Student: The target is a HEAT repeat domain-containing protein from Actinomycetes: MANLLAWFPEYAPTSIPLLTSFVADEGTPAAAATGLVALGLLGEPSVVPSVRRYLDSPFDELRWASAFALTRLGVTDPGVTDALTAALAHPPARSEEMMFLGGDHLGLAAMALTRTPAATTPRAIDAMLAGLANRTDSEKYYLASELFTLVFPADACEVPRSFGGLSRMQQRVIRFVAEREPSVWPSTAMYALRQWNIPTLHADLRTYVGAGPREQ

The starting nanobody, numbered sequentially along its chain, is: QVQLQESGGGLVQPGGSLRLSCAASGRISILNYMSWFRQAPGKEREFVATAKLLSDTTFYADSVQGRFTVSRDNAKNTVYLQMNSLKPEDTAVYYCAIEQLDDGNELYTYWGQGTQVTVSS

Predicted starting complex, target first:
């Protein structure tokens, strides 16, 4: 329901009061979070004050969903980035309400964080890596897409031929992946790696970073 | 559940341009990836370009980089492929695909039926 209202911004004069009341009155934090996400997707700046108050909510769901919405509305101050990094580092339980919206906590939080000025800071990168840890492929699928496309941009003019030529940040991300169990990654992540001459087969990736047998 | 319909293919001379469209209907995730693939006669299907929903992030195959542009109209659930400076080797059936988690929380790729692009003198 909330996501349908977000796709029709021409109804914003009607949708915004309804969504605002829904978020304020809804006793289930996971359900209220979908309303905050929808308010952010509508993109109307006048809702910023209404949304911002939820950054201080005692409920994790409302904190990250308000931060997502604020980022969509162009607000990226430290309170916003703090809430997004916390949600990635200590993610709340998945909810059926958010799955009905067609998203998930990790994917939406990562999408917002990667659009902030803090996106490539060690703290933000570490939070996204924490979000990948000990997760099923489906749980981390969208987060992986955001992280890899941020760290390995498609528009690089010169890409290195070896692990040692990668930046420290890039090396940390690839080492993290190579040292863990193989995962199924989204096509966007796989294409980002290929464009950076990074092997996508896990055994080759381990050789690339030197985690397994090494030939110099 | 998810249906994709491509359009905009046709015959064009080398150096020409075409714009492909792909309209999606059904249960579309707000975190989906919509992509273009192509298959030339006797060849395997190959990646062309991808765009994320709600993102400026795009990827292109090396063979089309700088010539093709992918874009989206979220209100219409439609992705576009603007193809400029077309070459005979771009001749193929072009397929739209959407990659998302389905209702069962499993990764799934949905395919369109394809649209023919022919680049010849």
């Amino acid at each position: 329901m909330a996501n349908l209202l977000a796709w029709f911004p021409e109804y914003a004069p009607t949708s915004i009061p309804l969504l605002t009341s829904f978020v304020a009155d809804e006793g289930t934090p996971a359900a209220a979070a979908t309303g905050l996400v929808a308010l952010g997707l509508l993109g109307e700046p006048s809702v910023v004050p209404s949304v911002r108050r939820y950054l201080d909510s005692p409920f994790d769901e409302l904190r990250w969903a308000s931060a997502f919405a604020l980022t969509r509305l162009g607000v990226t101050d430290p309170g916003v980035t703090d809430a997004l990094t916390a949600a990635l580092a200590h993610p709340p339980a998945r909810s059926e309400e958010m799955m009905f919206l067609g998203g998930d906590h990790l994917g939406l939080a990562a999408m917002a964080l990667t659009r902030t000025p803090a996106a490539t800071t060690p703290r933000a990168i570490d939070a996204m890596l924490a979000g990948l840890a000990n997760r099923t492929d489906s749980e981390k699928y969208y987060l992986a897409s955001e992280l890899f496309t941020l760290v390995f941009p498609a528009d690089a003019c010169e890409v290195p031929r070896s692990f040692g030529g990668l930046s420290r940040m890039q090396q940390r991300v690839i080492r993290f992946v190579a040292e863990r169990e193989p995962s199924v990654w989204p096509s966007t992540a796989m294409y980002a790696l290929r464009q950076w001459n990074i092997p996508t087969l896990h055994a080759d990736l381990r050789t690339y970073v030197g985690a397994g047998p090494r030939e110099q | 559940q998810v249906q994709l319909q491509e359009s905009g293919g046709g015959l064009v001379q080398p150096g020409g341009s075409l714009r492909l469209s792909c309209a999606a209907s059904g249960r579309i995730s707000i975190l989906n990836y919509m992509s273009w693939f192509r298959q030339a006669p006797g060849k395997e299907r190959e990646f062309v370009a991808t765009a994320k929903l709600l993102s400026d992030t795009t990827f292109y195959a090396d063979s089309v980089q700088g010539r093709f542009t992918v874009s989206r109209d979220n209100a219409k659930n439609t992705v576009y492929l603007q193809m400029n400076s077309l070459k005979p080797e771009d001749t193929a059936v072009y397929y739209c695909a959407i990659e998302q988690l389905d209702d069962g929380n499993e990764l799934y790729t949905y395919w369109g039926q394809g649209t023919q692009v022919t680049v010849s003198s």

Tutor: All structures and outcomes here are computed, and none has been tested by experiment.

Student: The first trial makes I30L in the binder's CDR1 and L107P in CDR3. What happens?

Tutor: I30 packs against target W7, L101, G103 and L108, and binder L107 against target Y141. Predicted affinity rises, so this becomes the parent sequence. L30 lies on target N3, W7 and L101, while P107 adds target V184. Proline may also steady the loop, but either edit could be responsible.

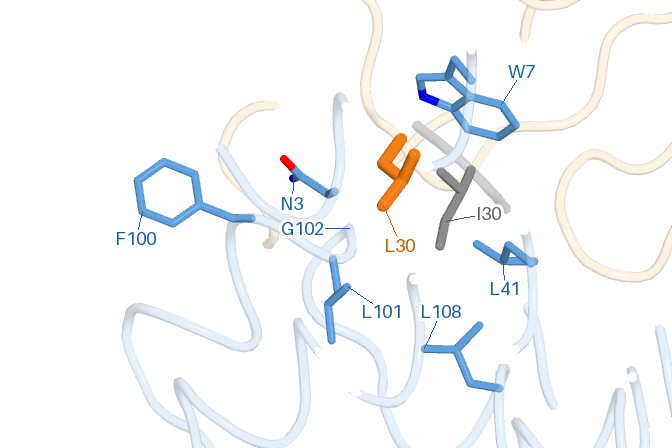
I30L near target N3, W7 and L101, with the old side chain gray, the new one orange and target residues blue. Here and below, any dashes link polar atoms that lie close in one sampled model; some don't hold up in repeat predictions, and the text doesn't count them.

Student: What about L30I, with L101P and N105G in CDR3?

Tutor: L30 has the contacts just described, binder L101 rests on target S138, Y141 and Y142, and N105 grazes target R94, M99 and S138. The design ranks worse. I30 loses target N3 and P101 keeps only Y142, so thinner packing is a likely cause.

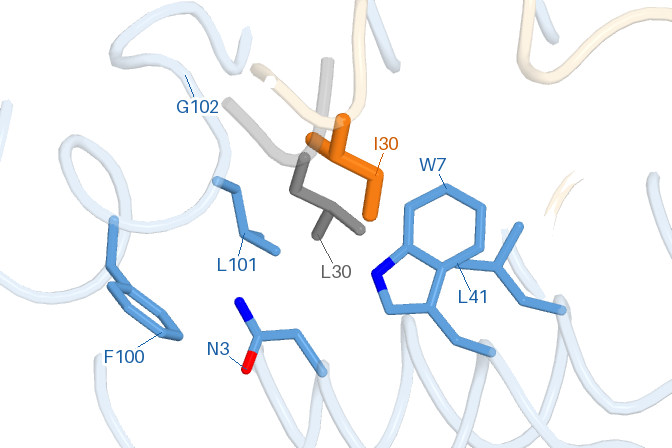
L30I near target N3, W7 and L101.

Student: And Y33F in CDR1 with S55R in CDR2?

Tutor: Y33 packs on target Y142, S145 and P186 and hydrogen-bonds to S145 and E146. S55 meets target M111, and its backbone bonds to R115. Predicted affinity is about unchanged, and the parent sequence stays. F33 keeps the packing and R55 only brushes target R72. The tyrosine hydroxyl seems dispensable, unless a new salt bridge from binder D56 to target R115 compensates.

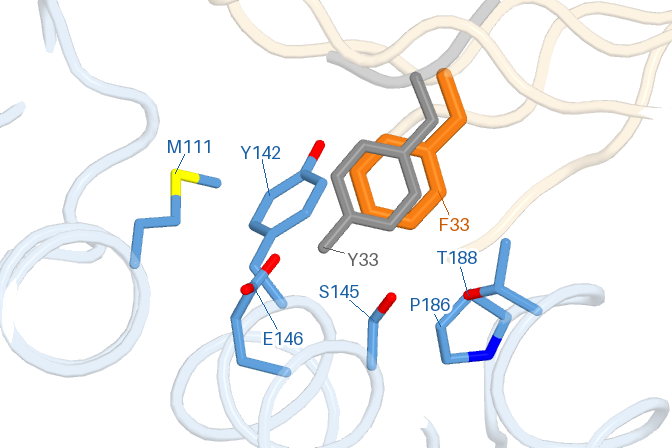
Y33F near target Y142, S145, E146 and P186.

Student: How do N32I in CDR1 and K52V in CDR2 fare?

Tutor: N32 skims target Y142, while K52 forms a salt bridge with target E146 and a hydrogen bond with T149. The modelled interaction gets weaker. I32 has no stable contact and V52 just reaches target M111. Losing the charge pair probably matters.

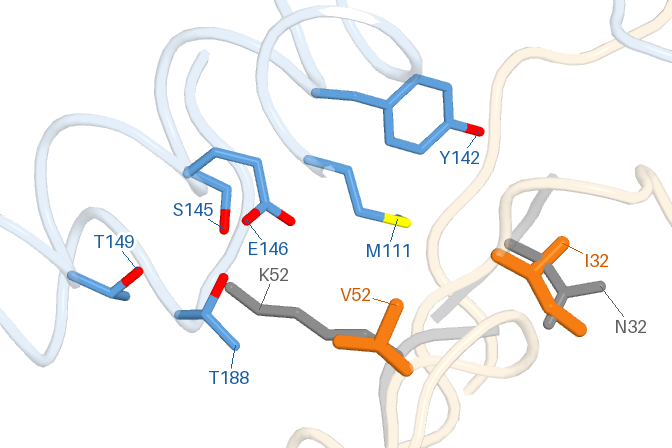
K52V and N32I near target M111, Y142, E146 and T149.

Student: Suppose we combine Y33L, K52S and L54M?

Tutor: Y33 and K52 both bond to target E146. L54, in CDR2, sits against target W7, L41 and L108, its backbone bonded to R72. The predicted effect is negative. L33 retains target Y142 and P186, S52 loses steady contact, and M54 trades W7 for M111. The missing bonds to E146 and R72 may all contribute.

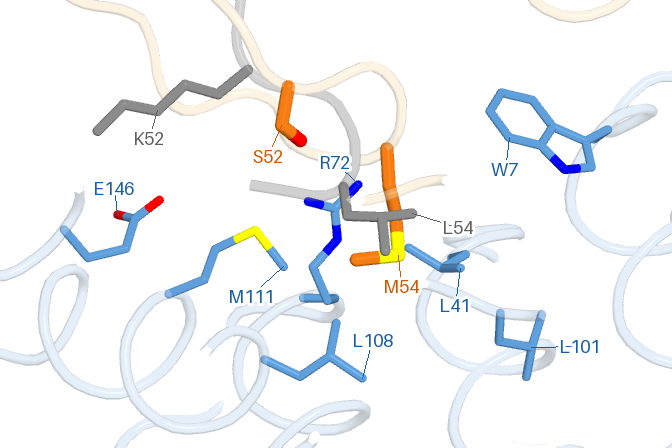
L54M and K52S near target W7, L41, M111 and E146.

Student: What do D56P in CDR2 and L101R do?

Tutor: D56 pairs with target R72, and binder L101 covers target S138, Y141 and Y142. This ranks worse. P56 rests on target R115 without a salt bridge. R101 gains bonds to target D104 and S138 but approaches the positive R94, so repulsion and the lost R72 pairing may outweigh those gains.

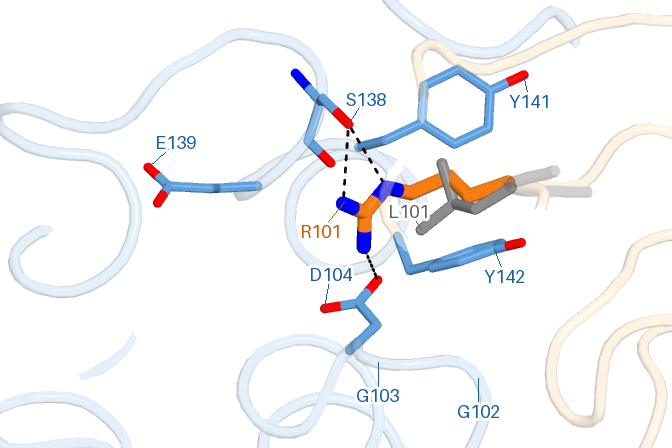
L101R near target D104, S138, Y141 and Y142.

Student: And L54V with L101F?

Tutor: Binder L54 touches target W7, L41 and L108, and binder L101 touches target S138, Y141 and Y142. Predicted affinity falls. V54 keeps only L41, and F101 exchanges Y142 for D137. Both remain hydrophobic, which suggests that shape matters too.

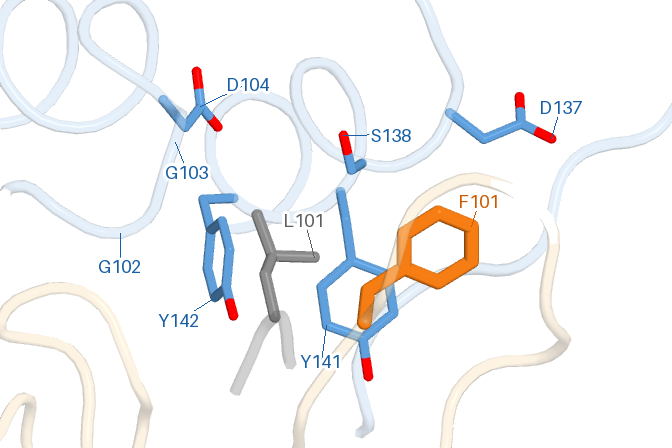
L101F near target D137, S138, Y141 and Y142.

Student: What comes of L54Y, T57V and P107E?

Tutor: L54 occupies the patch around target W7, T57 in CDR2 grazes target R115, and P107 packs on target Y141 and V184. The modelled interaction gets much weaker. Y54 loses target L108, V57 still grazes R115, and E107 hardly meets Y141 or V184. A charge plausibly suits that nonpolar surface poorly, though its share is uncertain.

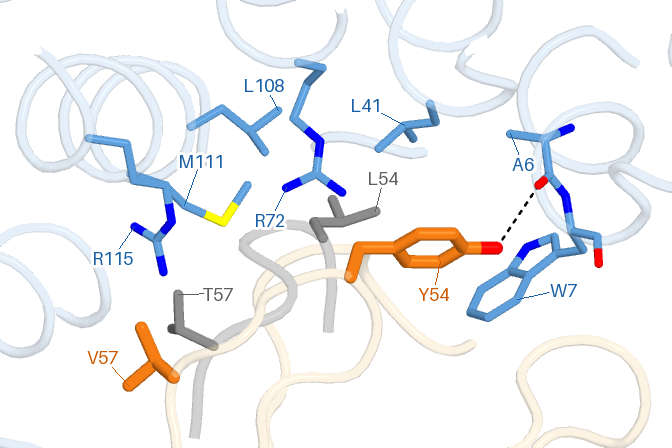
L54Y and T57V near target W7, L41, L108 and R115.

Student: How about N32L and L101Y?

Tutor: N32 lightly touches target Y142, which binder L101 packs against along with S138 and Y141. The design ranks worse. The pose shifts, L32 brushes target L101, and Y101 swaps Y142 for D137 as phenylalanine did. A ring here seems to fit less well than leucine.

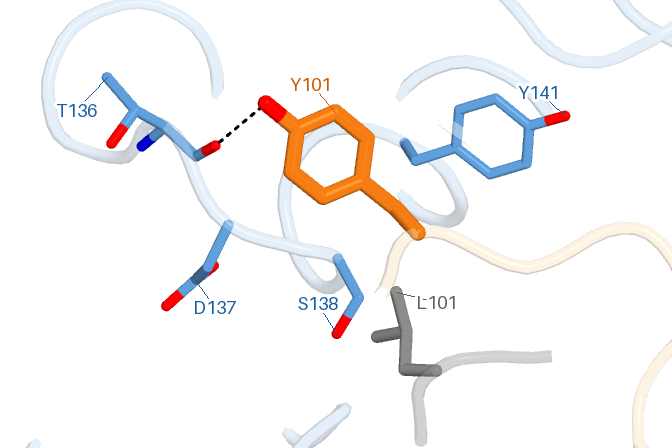
L101Y near target D137, S138 and Y141, with the old binder laid onto the new pose.

Student: And T57E with Q100L in CDR3?

Tutor: Both old residues are peripheral, T57 by target R115 and Q100 by target Y141 and Y142. The predicted effect is strongly negative. L100 skims Y142. E57 forms a salt bridge with R115 but nears the negative target E146, while binder K52 ends up near R115. These like-charge encounters may cost more than the bridge earns.

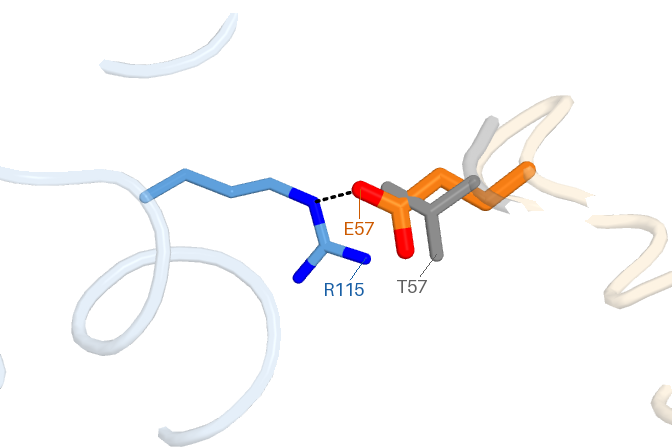
T57E near target R115.

Student: What about D103N and N105S, both in CDR3?

Tutor: D103 grazes target M99, and N105 grazes R94, M99 and S138. The design ranks about level, so the parent sequence stays. Both replacements still brush M99, and this edge of the interface appears tolerant of mild polar edits.

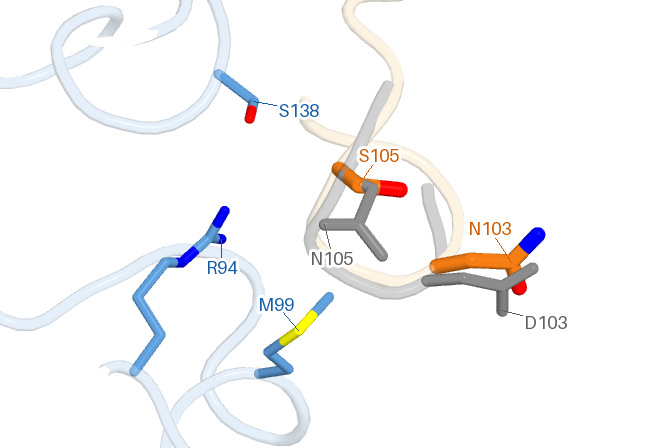
N105S and D103N near target R94, M99 and S138.

Student: What happens with L30M and S55D?

Tutor: L30 contacts target N3, W7 and L101, and S55 contacts target M111 and R115. Predicted affinity falls. In a shifted pose, M30 meets target W7, L41 and L108, and D55 pairs with R115. Binder L31 loses its bond to target Y142 and binder Y33 its bond to S145, which may explain the drop.

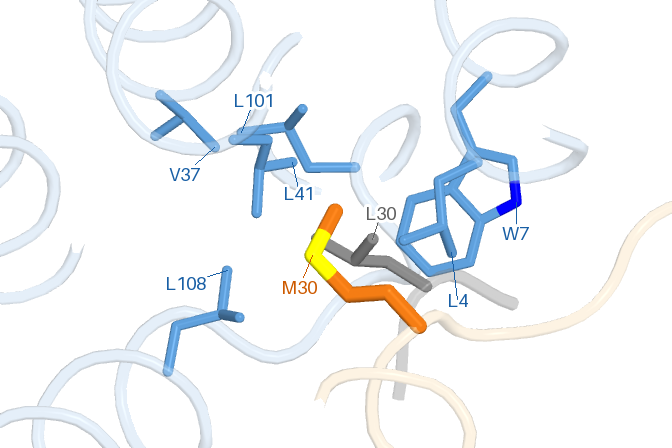
L30M near target W7, L41 and L108, with the old binder laid onto the new pose.

Student: And L31Q with Y33V, both in CDR1?

Tutor: L31 packs on target M111 and Y142, its backbone bonded to Y142. Y33 lies on target Y142, S145 and P186, bonding to S145 and E146. The modelled interaction gets stronger, giving a new parent sequence. The pose shifts, Q31 hydrogen-bonds to the backbone of target D104 and G107, and V33 sits on T188. Glutamine's amide can satisfy backbone groups as leucine cannot, and the smaller valine may allow the move, but neither edit appears alone.

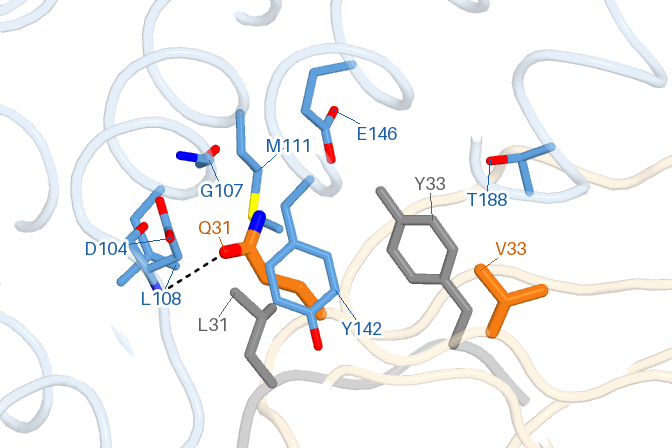
L31Q and Y33V near target D104, G107, Y142 and T188.

Student: From there, what do L30V and S55F do?

Tutor: L30 now packs on target W7, L41, L101, G102 and L108, with a backbone bond to G102, while S55 grazes target R115. This ranks far worse. V30 keeps only target L101, although F55 packs broadly around target F68, R72 and M111. The pose moves and binder Q31 loses target G107, so the new packing probably comes at CDR1's expense.

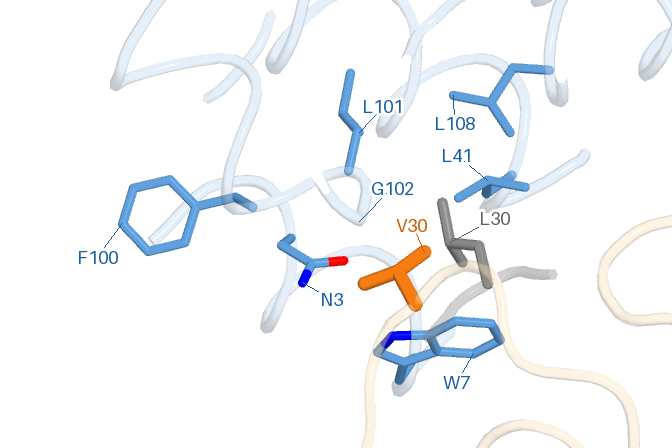
L30V near target W7, L41, L101 and L108.

Student: How do S29G in CDR1, K52N and Q100R fare?

Tutor: S29 hydrogen-bonds to target Y142 and the G102 backbone, K52 pairs with target E146 and touches T188, and Q100 skims Y142. The predicted effect is negative. All the replacements make only glancing contact, so the lost hydrogen bonds and salt bridge are likely causes.

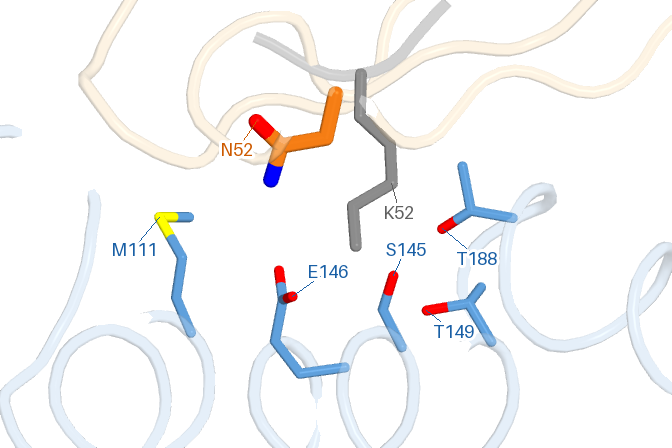
K52N near target M111, E146 and T188.

Student: What about S29H, with T58I and F59L in CDR2?

Tutor: S29 bonds to target G102 and Y142, T58 brushes target A154, and F59 spreads over target T149, A154, T188, Y191, A192 and Q195. Predicted affinity rises, and this becomes the parent sequence. H29 still packs on G102 and bonds to Y142, I58 has no stable contact, and L59 keeps Y191 and A192. The pose shifts, but the contacts don't clearly explain the gain.

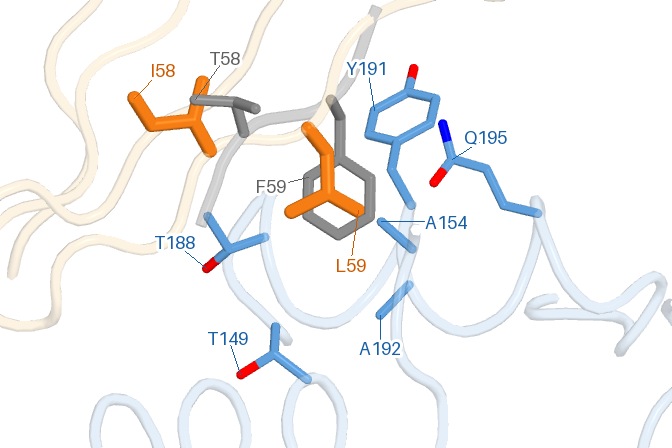
F59L and T58I near target A154, Y191 and A192.

Student: And Q31R with L59T?

Tutor: Q31 bonds to the backbone of target D104 and L108, and L59 rests on target Y191 and A192. The modelled interaction gets far weaker. R31 gains a salt bridge to D104, but T59 only grazes target A154 and Q195. As the pose shifts, binder H29 loses target G102 and Y142. Lost packing and a displaced CDR1 may both be involved.

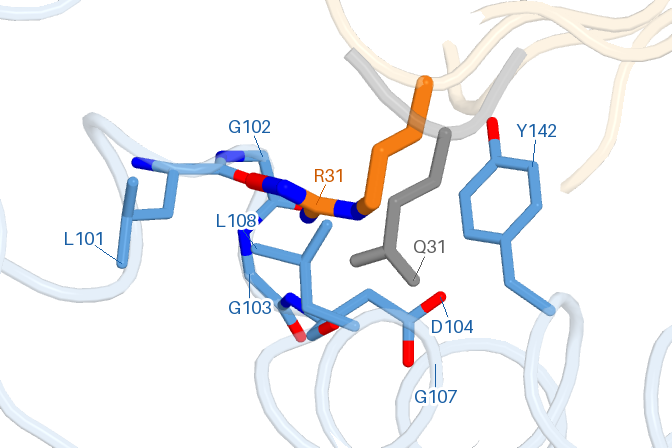
Q31R near target L101, D104, L108 and Y142.

Student: What do K52R and L54Q do?

Tutor: K52 pairs with target E146 and bonds to the Y142 backbone. L54 packs on target M111, its backbone bonded to R72. Predicted affinity falls sharply. R52 keeps the salt bridge but bonds to target S145 instead of Y142, and Q54 still meets R72 and M111. Such similar contacts leave the size of the drop unexplained, though binder V33, T50 and S55 each lose a contact.

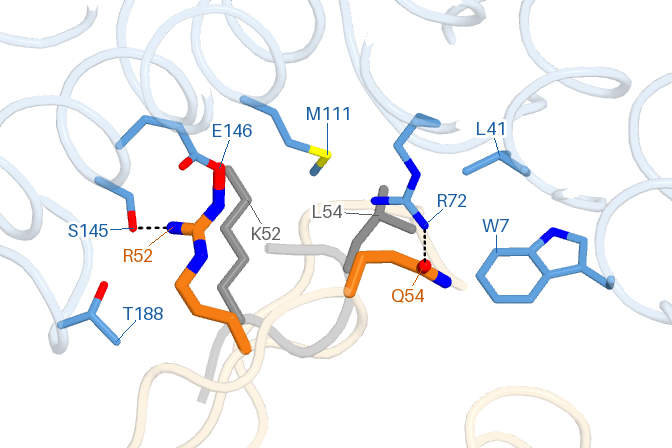
K52R and L54Q near target R72, M111, S145 and E146.

Student: Which design is best overall?

Tutor: The one carrying S29H, I30L, L31Q, Y33V, T58I, F59L and L107P, which ranks far better than the start and has a confidently predicted interface: QVQLQESGGGLVQPGGSLRLSCAASGRIHLQNVMSWFRQAPGKEREFVATAKLLSDTILYADSVQGRFTVSRDNAKNTVYLQMNSLKPEDTAVYYCAIEQLDDGNEPYTYWGQGTQVTVSS

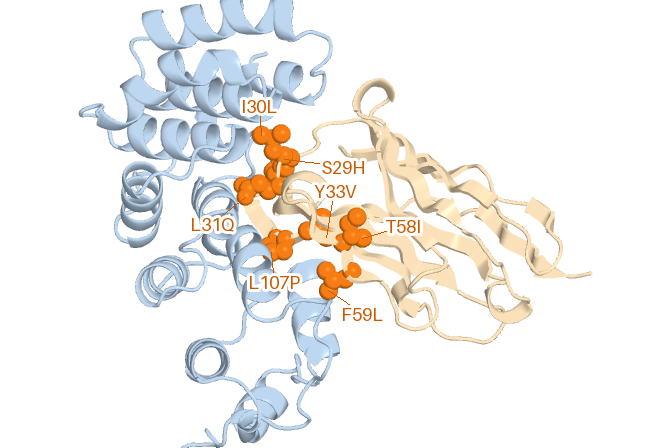
The whole final complex, with the target pale blue, the binder pale orange and side chains that differ from the start as orange spheres.

Student: So what does this target want from a binder?

Tutor: The edits come in groups, so individual preferences are inferred. In CDR1, the predictions favor a hydrogen-bonding residue at 29 for target Y142, leucine at 30 against target W7, L41 and L101, glutamine at 31 for the target backbone at D104 and L108, and a compact valine at 33 by target P186 and T188.

In CDR2, they favor lysine at 52 for target E146, leucine at 54 by target M111, and a hydrophobic residue at 59 on target Y191 and A192. In CDR3, they favor leucine at 101 on target Y141 and Y142, and proline at 107 by target V184. The unedited binder E99 also bonds to target S187.

Binder positions 103 and 105 look tolerant. The predictions argue against replacing K52 or L54, putting rings or arginine at 101, shortening 30, or adding acid at 57 or 107. A new salt bridge is no assurance of better predicted affinity when it brings like charges together or displaces the other loops.